Researcher: The target is a halocyanin domain-containing protein from Halobacteria: MTERFSRRTFLRATAGASGIALLAGCTGASAGSDDETGGDTDGSESPAPDREMPDFDGWFDRTRNYDGVHDKTGESEVTVAVGADGNGGGFAFGPAAIKVSPGTTVVWEWTGNGGTHNVLHREGEFESELTALEGTTFEHTFEETGEYRYVCVPHETLGMVGIVVVE

The starting nanobody, numbered sequentially along its chain, is: QVQLVESGGGSVQAGGSLRLSCAASGYTDSILNVAWFRQAPGKGDERVAVIEIRGGFTNYADSVKGRFTISQDNAKNTVYLQMNSLKPEDTALYYCASVTLYSKGAYSYNWGQGTQVTVSS

Modeller: All structures and binding outcomes here are computed predictions, not measurements.

Researcher: What does Phe57Tyr/Ser108Glu/Tyr109Pro do to the binder?

Modeller: The modelled interface improves, making this the current lead. In CDR2, Tyr57 keeps the packing against target Phe91, Gly114 and Gly115. In CDR3, Glu108 grazes target Phe10, while Pro109 gives up tyrosine's hydrogen bonds to target Val153 and Glu156. The binder shifts, and its framework Asp45 gains a salt bridge to target Arg62. No single substitution can take the credit.

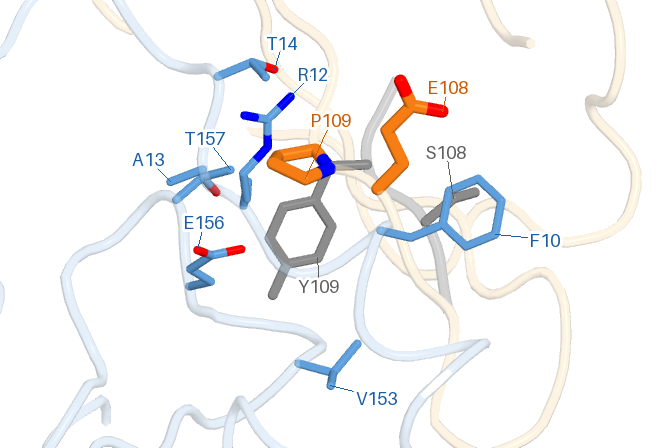
Tyr109Pro and Ser108Glu near target Phe10, Glu156 and Thr157, with old side chains gray, new ones orange and target residues blue. Only one of the repeated predictions is pictured each time, with dashes for its possible hydrogen bonds; the text follows the consensus of the predictions, so the two can differ.

Researcher: And Asn33Asp, in CDR1?

Modeller: It is predicted to be strongly harmful, leaving no reliable pose. Asn33 hydrogen-bonds to the backbone of target Pro154. That proline's carbonyl needs a donor, which a charged aspartate side chain lacks, and this may explain the loss.

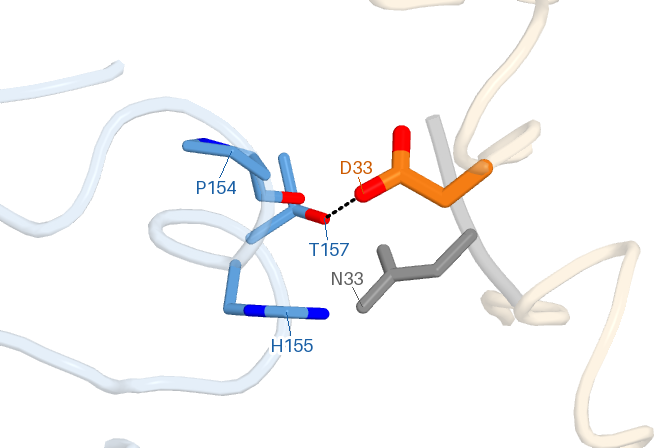
Asn33Asp beside target Pro154 and His155.

Researcher: How does Tyr57Phe/Leu101Phe/Tyr107Phe fare?

Modeller: The modelled interface deteriorates sharply, with no dependable placement. The candidate removes Tyr57's hydroxyl, enlarges CDR3's Leu101 where it brushes target Leu130 and Val153, and removes the hydroxyl linking CDR3's Tyr107 to target Glu156. Any of these could contribute.

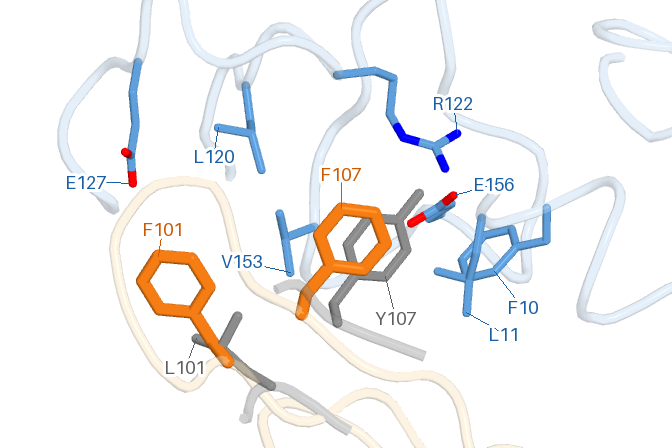
Tyr107Phe and Leu101Phe near target Leu120, Val153 and Glu156.

Researcher: What about Ala106Val/Pro109Ile, both in CDR3?

Modeller: The pair is predicted to be beneficial and becomes the current lead. Val106 loses alanine's contact with target Phe10, but Ile109 packs against target Glu156 and Thr157, which proline only skims. Fuller packing plausibly helps, though the pose also moves and the substitutions are not separated.

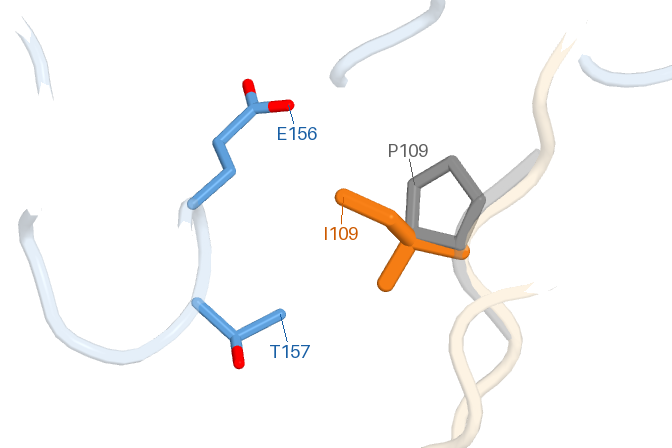
Pro109Ile beside target Glu156 and Thr157.

Researcher: What happens with Asn33Trp/Asn59Leu/Gly105His?

Modeller: This candidate is predicted to be highly deleterious, and its position on the target becomes uncertain. In the current lead, Asn33 bonds to target Pro154, CDR2's Asn59 rests on target Phe91, and the backbone of CDR3's Gly105 bonds to target Glu127. Tryptophan or histidine may crowd sites that hold smaller residues.

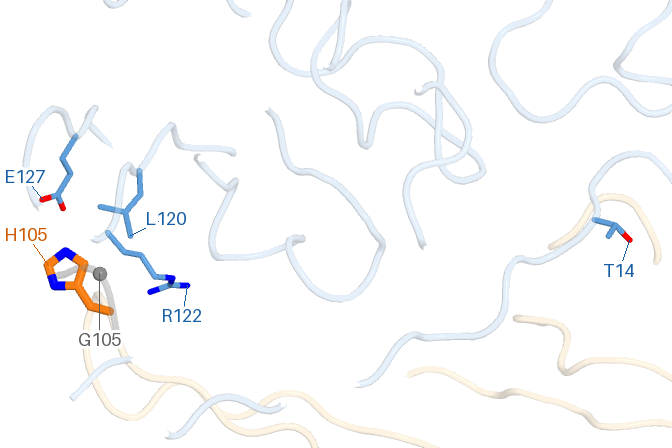
Gly105His near target Leu120, Arg122 and Glu127.

Researcher: And Leu32Arg/Glu52Lys, in CDR1 and CDR2?

Modeller: The modelled interface deteriorates severely, and no convincing pose remains. Arginine puts a charge where Leu32 meets the target's nonpolar Leu130 and Pro154. Lysine cannot accept hydrogen bonds as Glu52 can at target Thr116. Either mismatch might be responsible.

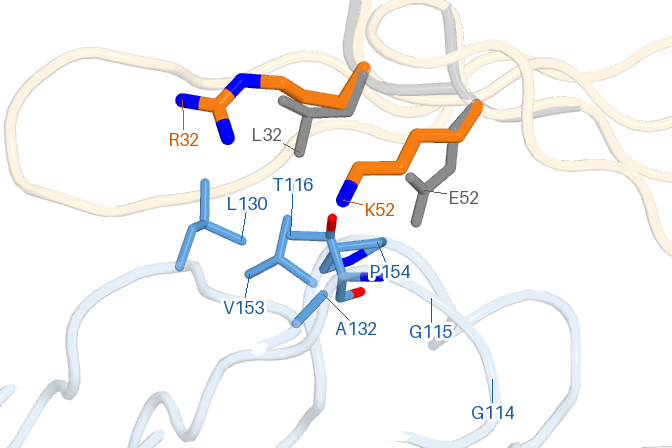
Glu52Lys and Leu32Arg near target Thr116, Leu130 and Pro154.

Researcher: How about Leu32Gly/Asn33Gly/Tyr107Phe?

Modeller: It is predicted to be very harmful, with no trustworthy binding arrangement. The glycines strip away CDR1 side chains that meet target Leu130 and Pro154, and may loosen the loop. Phenylalanine also lacks the hydroxyl that reaches target Glu156.

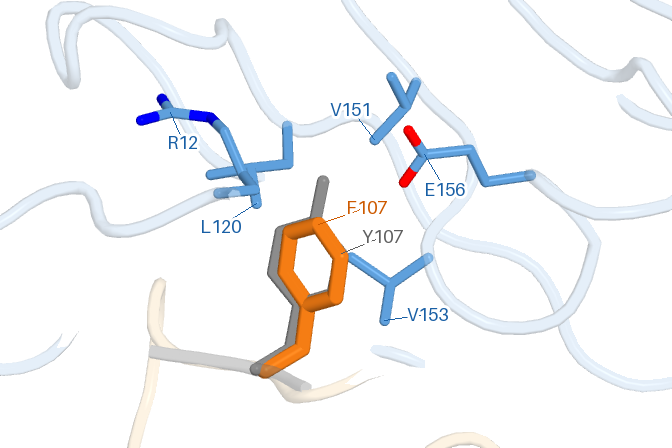
Tyr107Phe among target Leu120, Val153 and Glu156.

Researcher: What comes of Leu32Ile/Tyr57Asp/Tyr107Phe?

Modeller: The modelled interface again deteriorates greatly, and the pose is unresolved. Ile32 stays hydrophobic, but Asp57 replaces a ring lying against target Phe91 with a short, charged group. Tyr107Phe recurs, which makes it a suspect without isolating it.

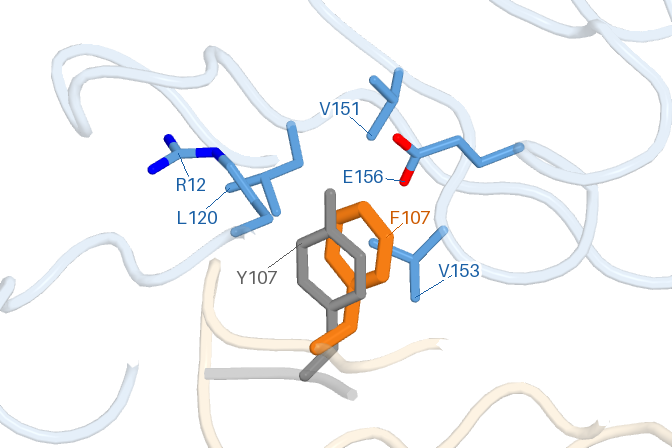
Tyr107Phe near target Val151, Val153 and Glu156.

Researcher: And Tyr107Phe alone?

Modeller: Even alone, it is predicted to be strongly deleterious. The ring still packs against target Leu120 and Val153, but the hydrogen bond and packing with target Glu156 disappear, and the binder shifts. The hydroxyl appears crucial, and its loss could suffice to explain the earlier candidates carrying this substitution.

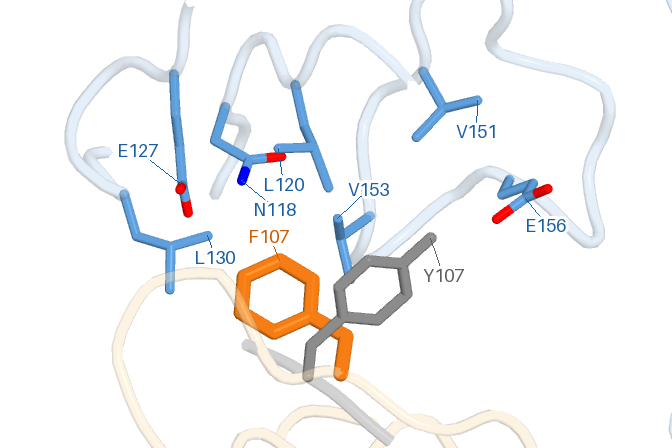
Tyr107Phe beside target Leu120, Val153 and Glu156.

Researcher: What does Leu32Met/Tyr57Thr/Ile109Ser do?

Modeller: The modelled interface deteriorates markedly. Met32 preserves the contacts with target Leu130 and Pro154, but Thr57 loses touch with the target. Ser109 trades packing on target Glu156 and Thr157 for a hydrogen bond to Glu156. In the shifted pose, that bond seemingly cannot offset the lost packing.

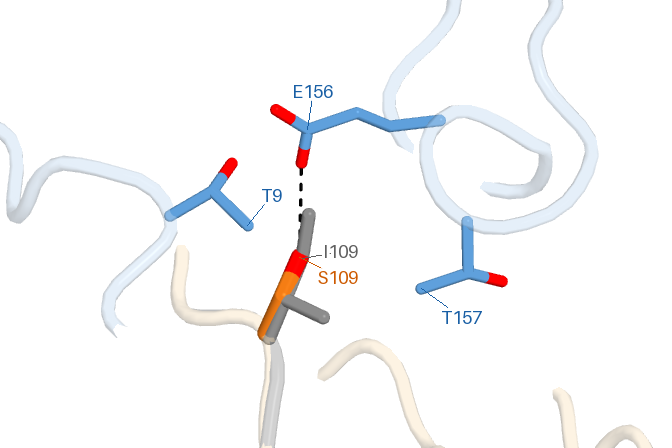
Ile109Ser beside target Glu156 and Thr157.

Researcher: How does Tyr107Thr compare?

Modeller: It is predicted to be very harmful. Thr107 keeps contact with target Val153 and hydrogen-bonds to target Arg122, but loses Leu120 and Glu156. A hydroxyl alone seems insufficient without the ring to provide reach and packing.

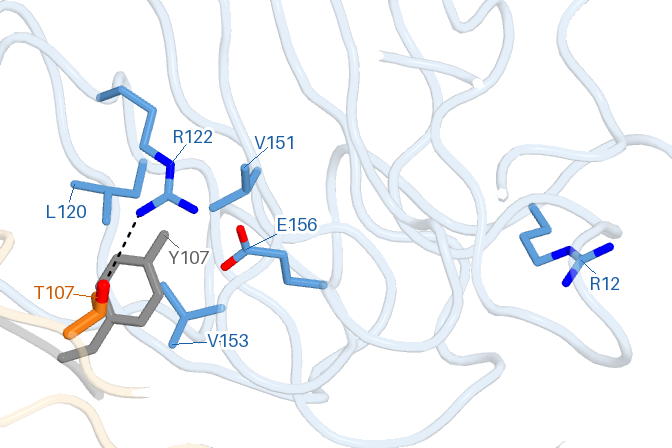
Tyr107Thr near target Leu120, Arg122 and Glu156.

Researcher: And Asn33Thr?

Modeller: This substitution is predicted to be helpful, giving a new current lead. Thr33 retains the hydrogen bond to target Pro154's backbone and adds packing against that residue, probably because threonine pairs a donor with a methyl group. As the pose adjusts, binder Arg47 bonds to target Asn87's backbone and binder Val50 meets target Leu158.

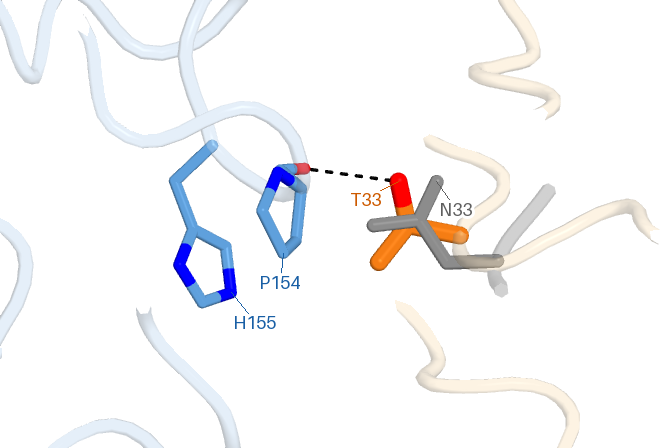
Asn33Thr beside target Pro154 and His155.

Researcher: What about Ile109Asp?

Modeller: The modelled interface deteriorates drastically, leaving no credible pose. In the current lead, Ile109 packs against target Phe5, Glu156 and Thr157, and pairs its backbone with target Glu3. Aspartate probably sacrifices that packing while bringing negative charge close to Glu156.

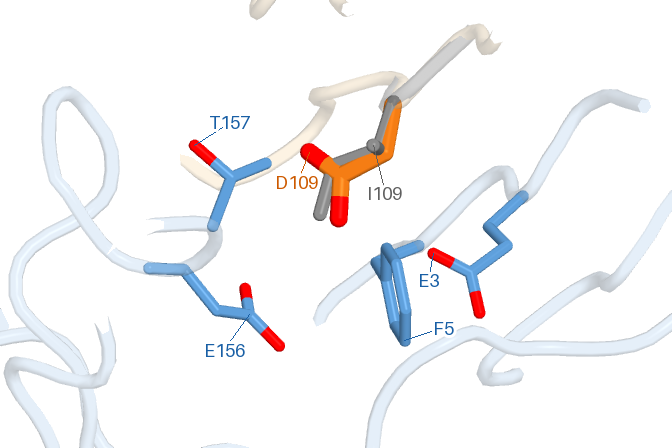
Ile109Asp near target Glu3, Phe5, Glu156 and Thr157.

Researcher: How does Val106Gly turn out?

Modeller: It is predicted to be neutral, so the current lead stays. Valine's contact with target Ser6 goes, as does binder Lys104's salt bridge to target Glu129, while binder Leu101 gains packing on target Val153. The side chain at 106 seems to contribute little overall.

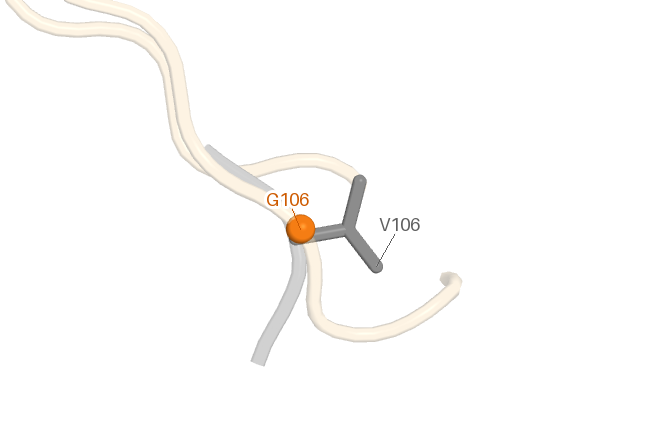
Val106Gly, with no target residue near enough to be drawn.

Researcher: And Tyr107Val/Ile109Lys?

Modeller: The pair is predicted to be severely deleterious, with no reliable placement. Valine cannot reproduce Tyr107's bond to target Glu156, and both substitutions alter side chains that now pack on target Phe5. Lysine might attract Glu156, but nothing here indicates that it compensates.

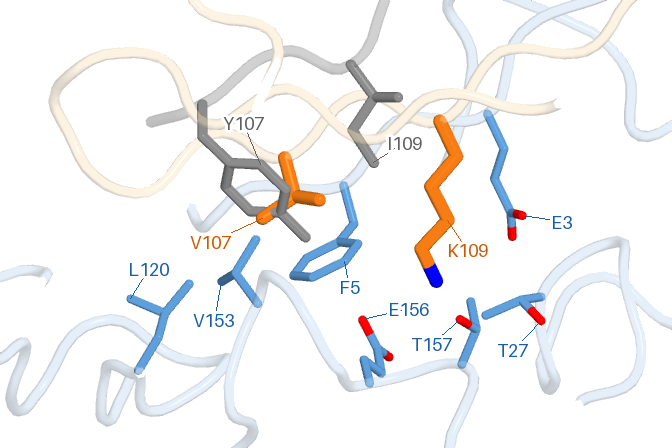
Tyr107Val and Ile109Lys near target Phe5, Leu120 and Glu156.

Researcher: What follows from Tyr57His/Tyr107Thr?

Modeller: The modelled interface deteriorates. His57 stays against target Gly114 and Gly115 but loses Phe91. Thr107 keeps only target Val153, giving up Leu120, Glu156 and the backbone pairing with Phe5. The drop is milder than with Tyr107Thr alone, but that was on a different lead, so histidine cannot be credited.

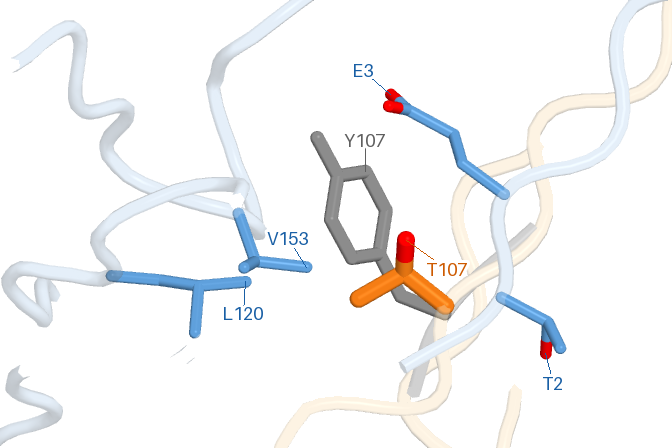
Tyr107Thr near target Leu120 and Val153.

Researcher: How about Tyr102Gln/Tyr107Asp?

Modeller: This candidate is predicted to be harmful. In CDR3, Gln102 loses tyrosine's packing on target Arg4. Asp107 forms a salt bridge with target Arg122, but sits near the like-charged Glu156 and loses Phe5 and Leu120. The new ion pair apparently does not make up for these costs.

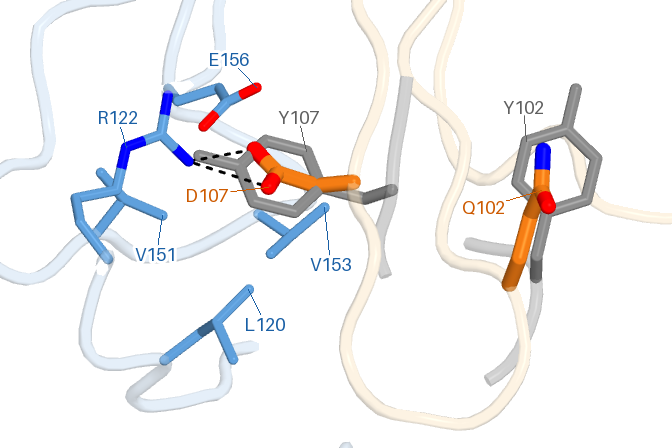
Tyr107Asp and Tyr102Gln, with target Leu120, Arg122 and Glu156.

Researcher: And Leu32Pro/Glu52Val?

Modeller: The modelled interface deteriorates steeply, and no pose is well supported. Proline may distort CDR1 where Leu32 meets target Leu130 and Pro154, while valine's side chain cannot make Glu52's hydrogen bonds to target Thr116. Their separate effects are unknown.

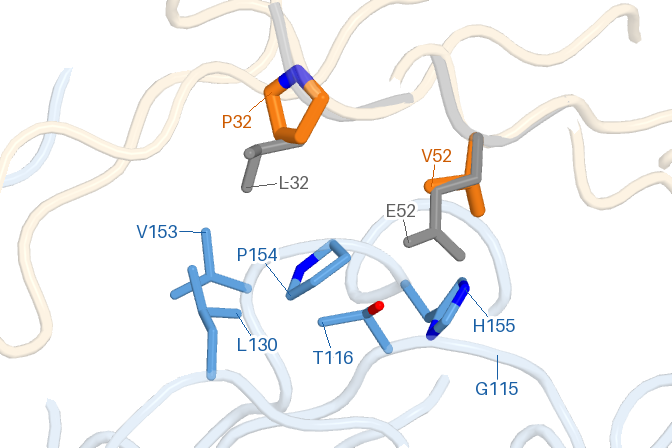
Glu52Val and Leu32Pro near target Thr116, Leu130 and Pro154.

Researcher: Which design comes out best overall?

Modeller: The one carrying Asn33Thr/Phe57Tyr/Ala106Val/Ser108Glu/Tyr109Ile. It is predicted to be far better than the start, with a confidently modelled interface. Its sequence is: QVQLVESGGGSVQAGGSLRLSCAASGYTDSILTVAWFRQAPGKGDERVAVIEIRGGYTNYADSVKGRFTISQDNAKNTVYLQMNSLKPEDTALYYCASVTLYSKGVYEINWGQGTQVTVSS

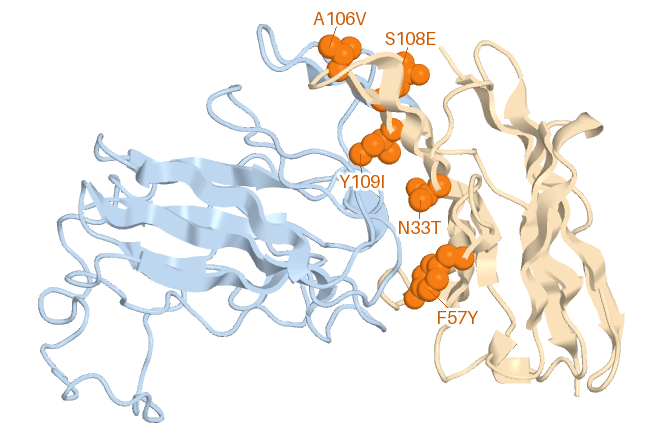
The final complex, with the target pale blue, the binder pale orange and side chains that differ from the start as orange spheres.

Researcher: What does this target want from a binder?

Modeller: Most clearly, the predictions favor tyrosine at binder position 107, with its ring against target Leu120 and Val153 and its hydroxyl bonded to Glu156. They favor a small hydrogen-bond donor that also packs, such as threonine, at 33, and hydrophobic isoleucine at 109. The CDR3 backbone pairs with the target's N-terminal segment, while binder position 106 tolerates losing its side chain.

Leucine at 32, glutamate at 52 and an aromatic ring at 57 also look worth keeping, against target Leu130, Thr116 and Phe91 respectively, though these positions change only in combinations. The predictions argue against aspartate at 33 or 109, against replacing Tyr107, and against trading broad packing for an isolated polar contact.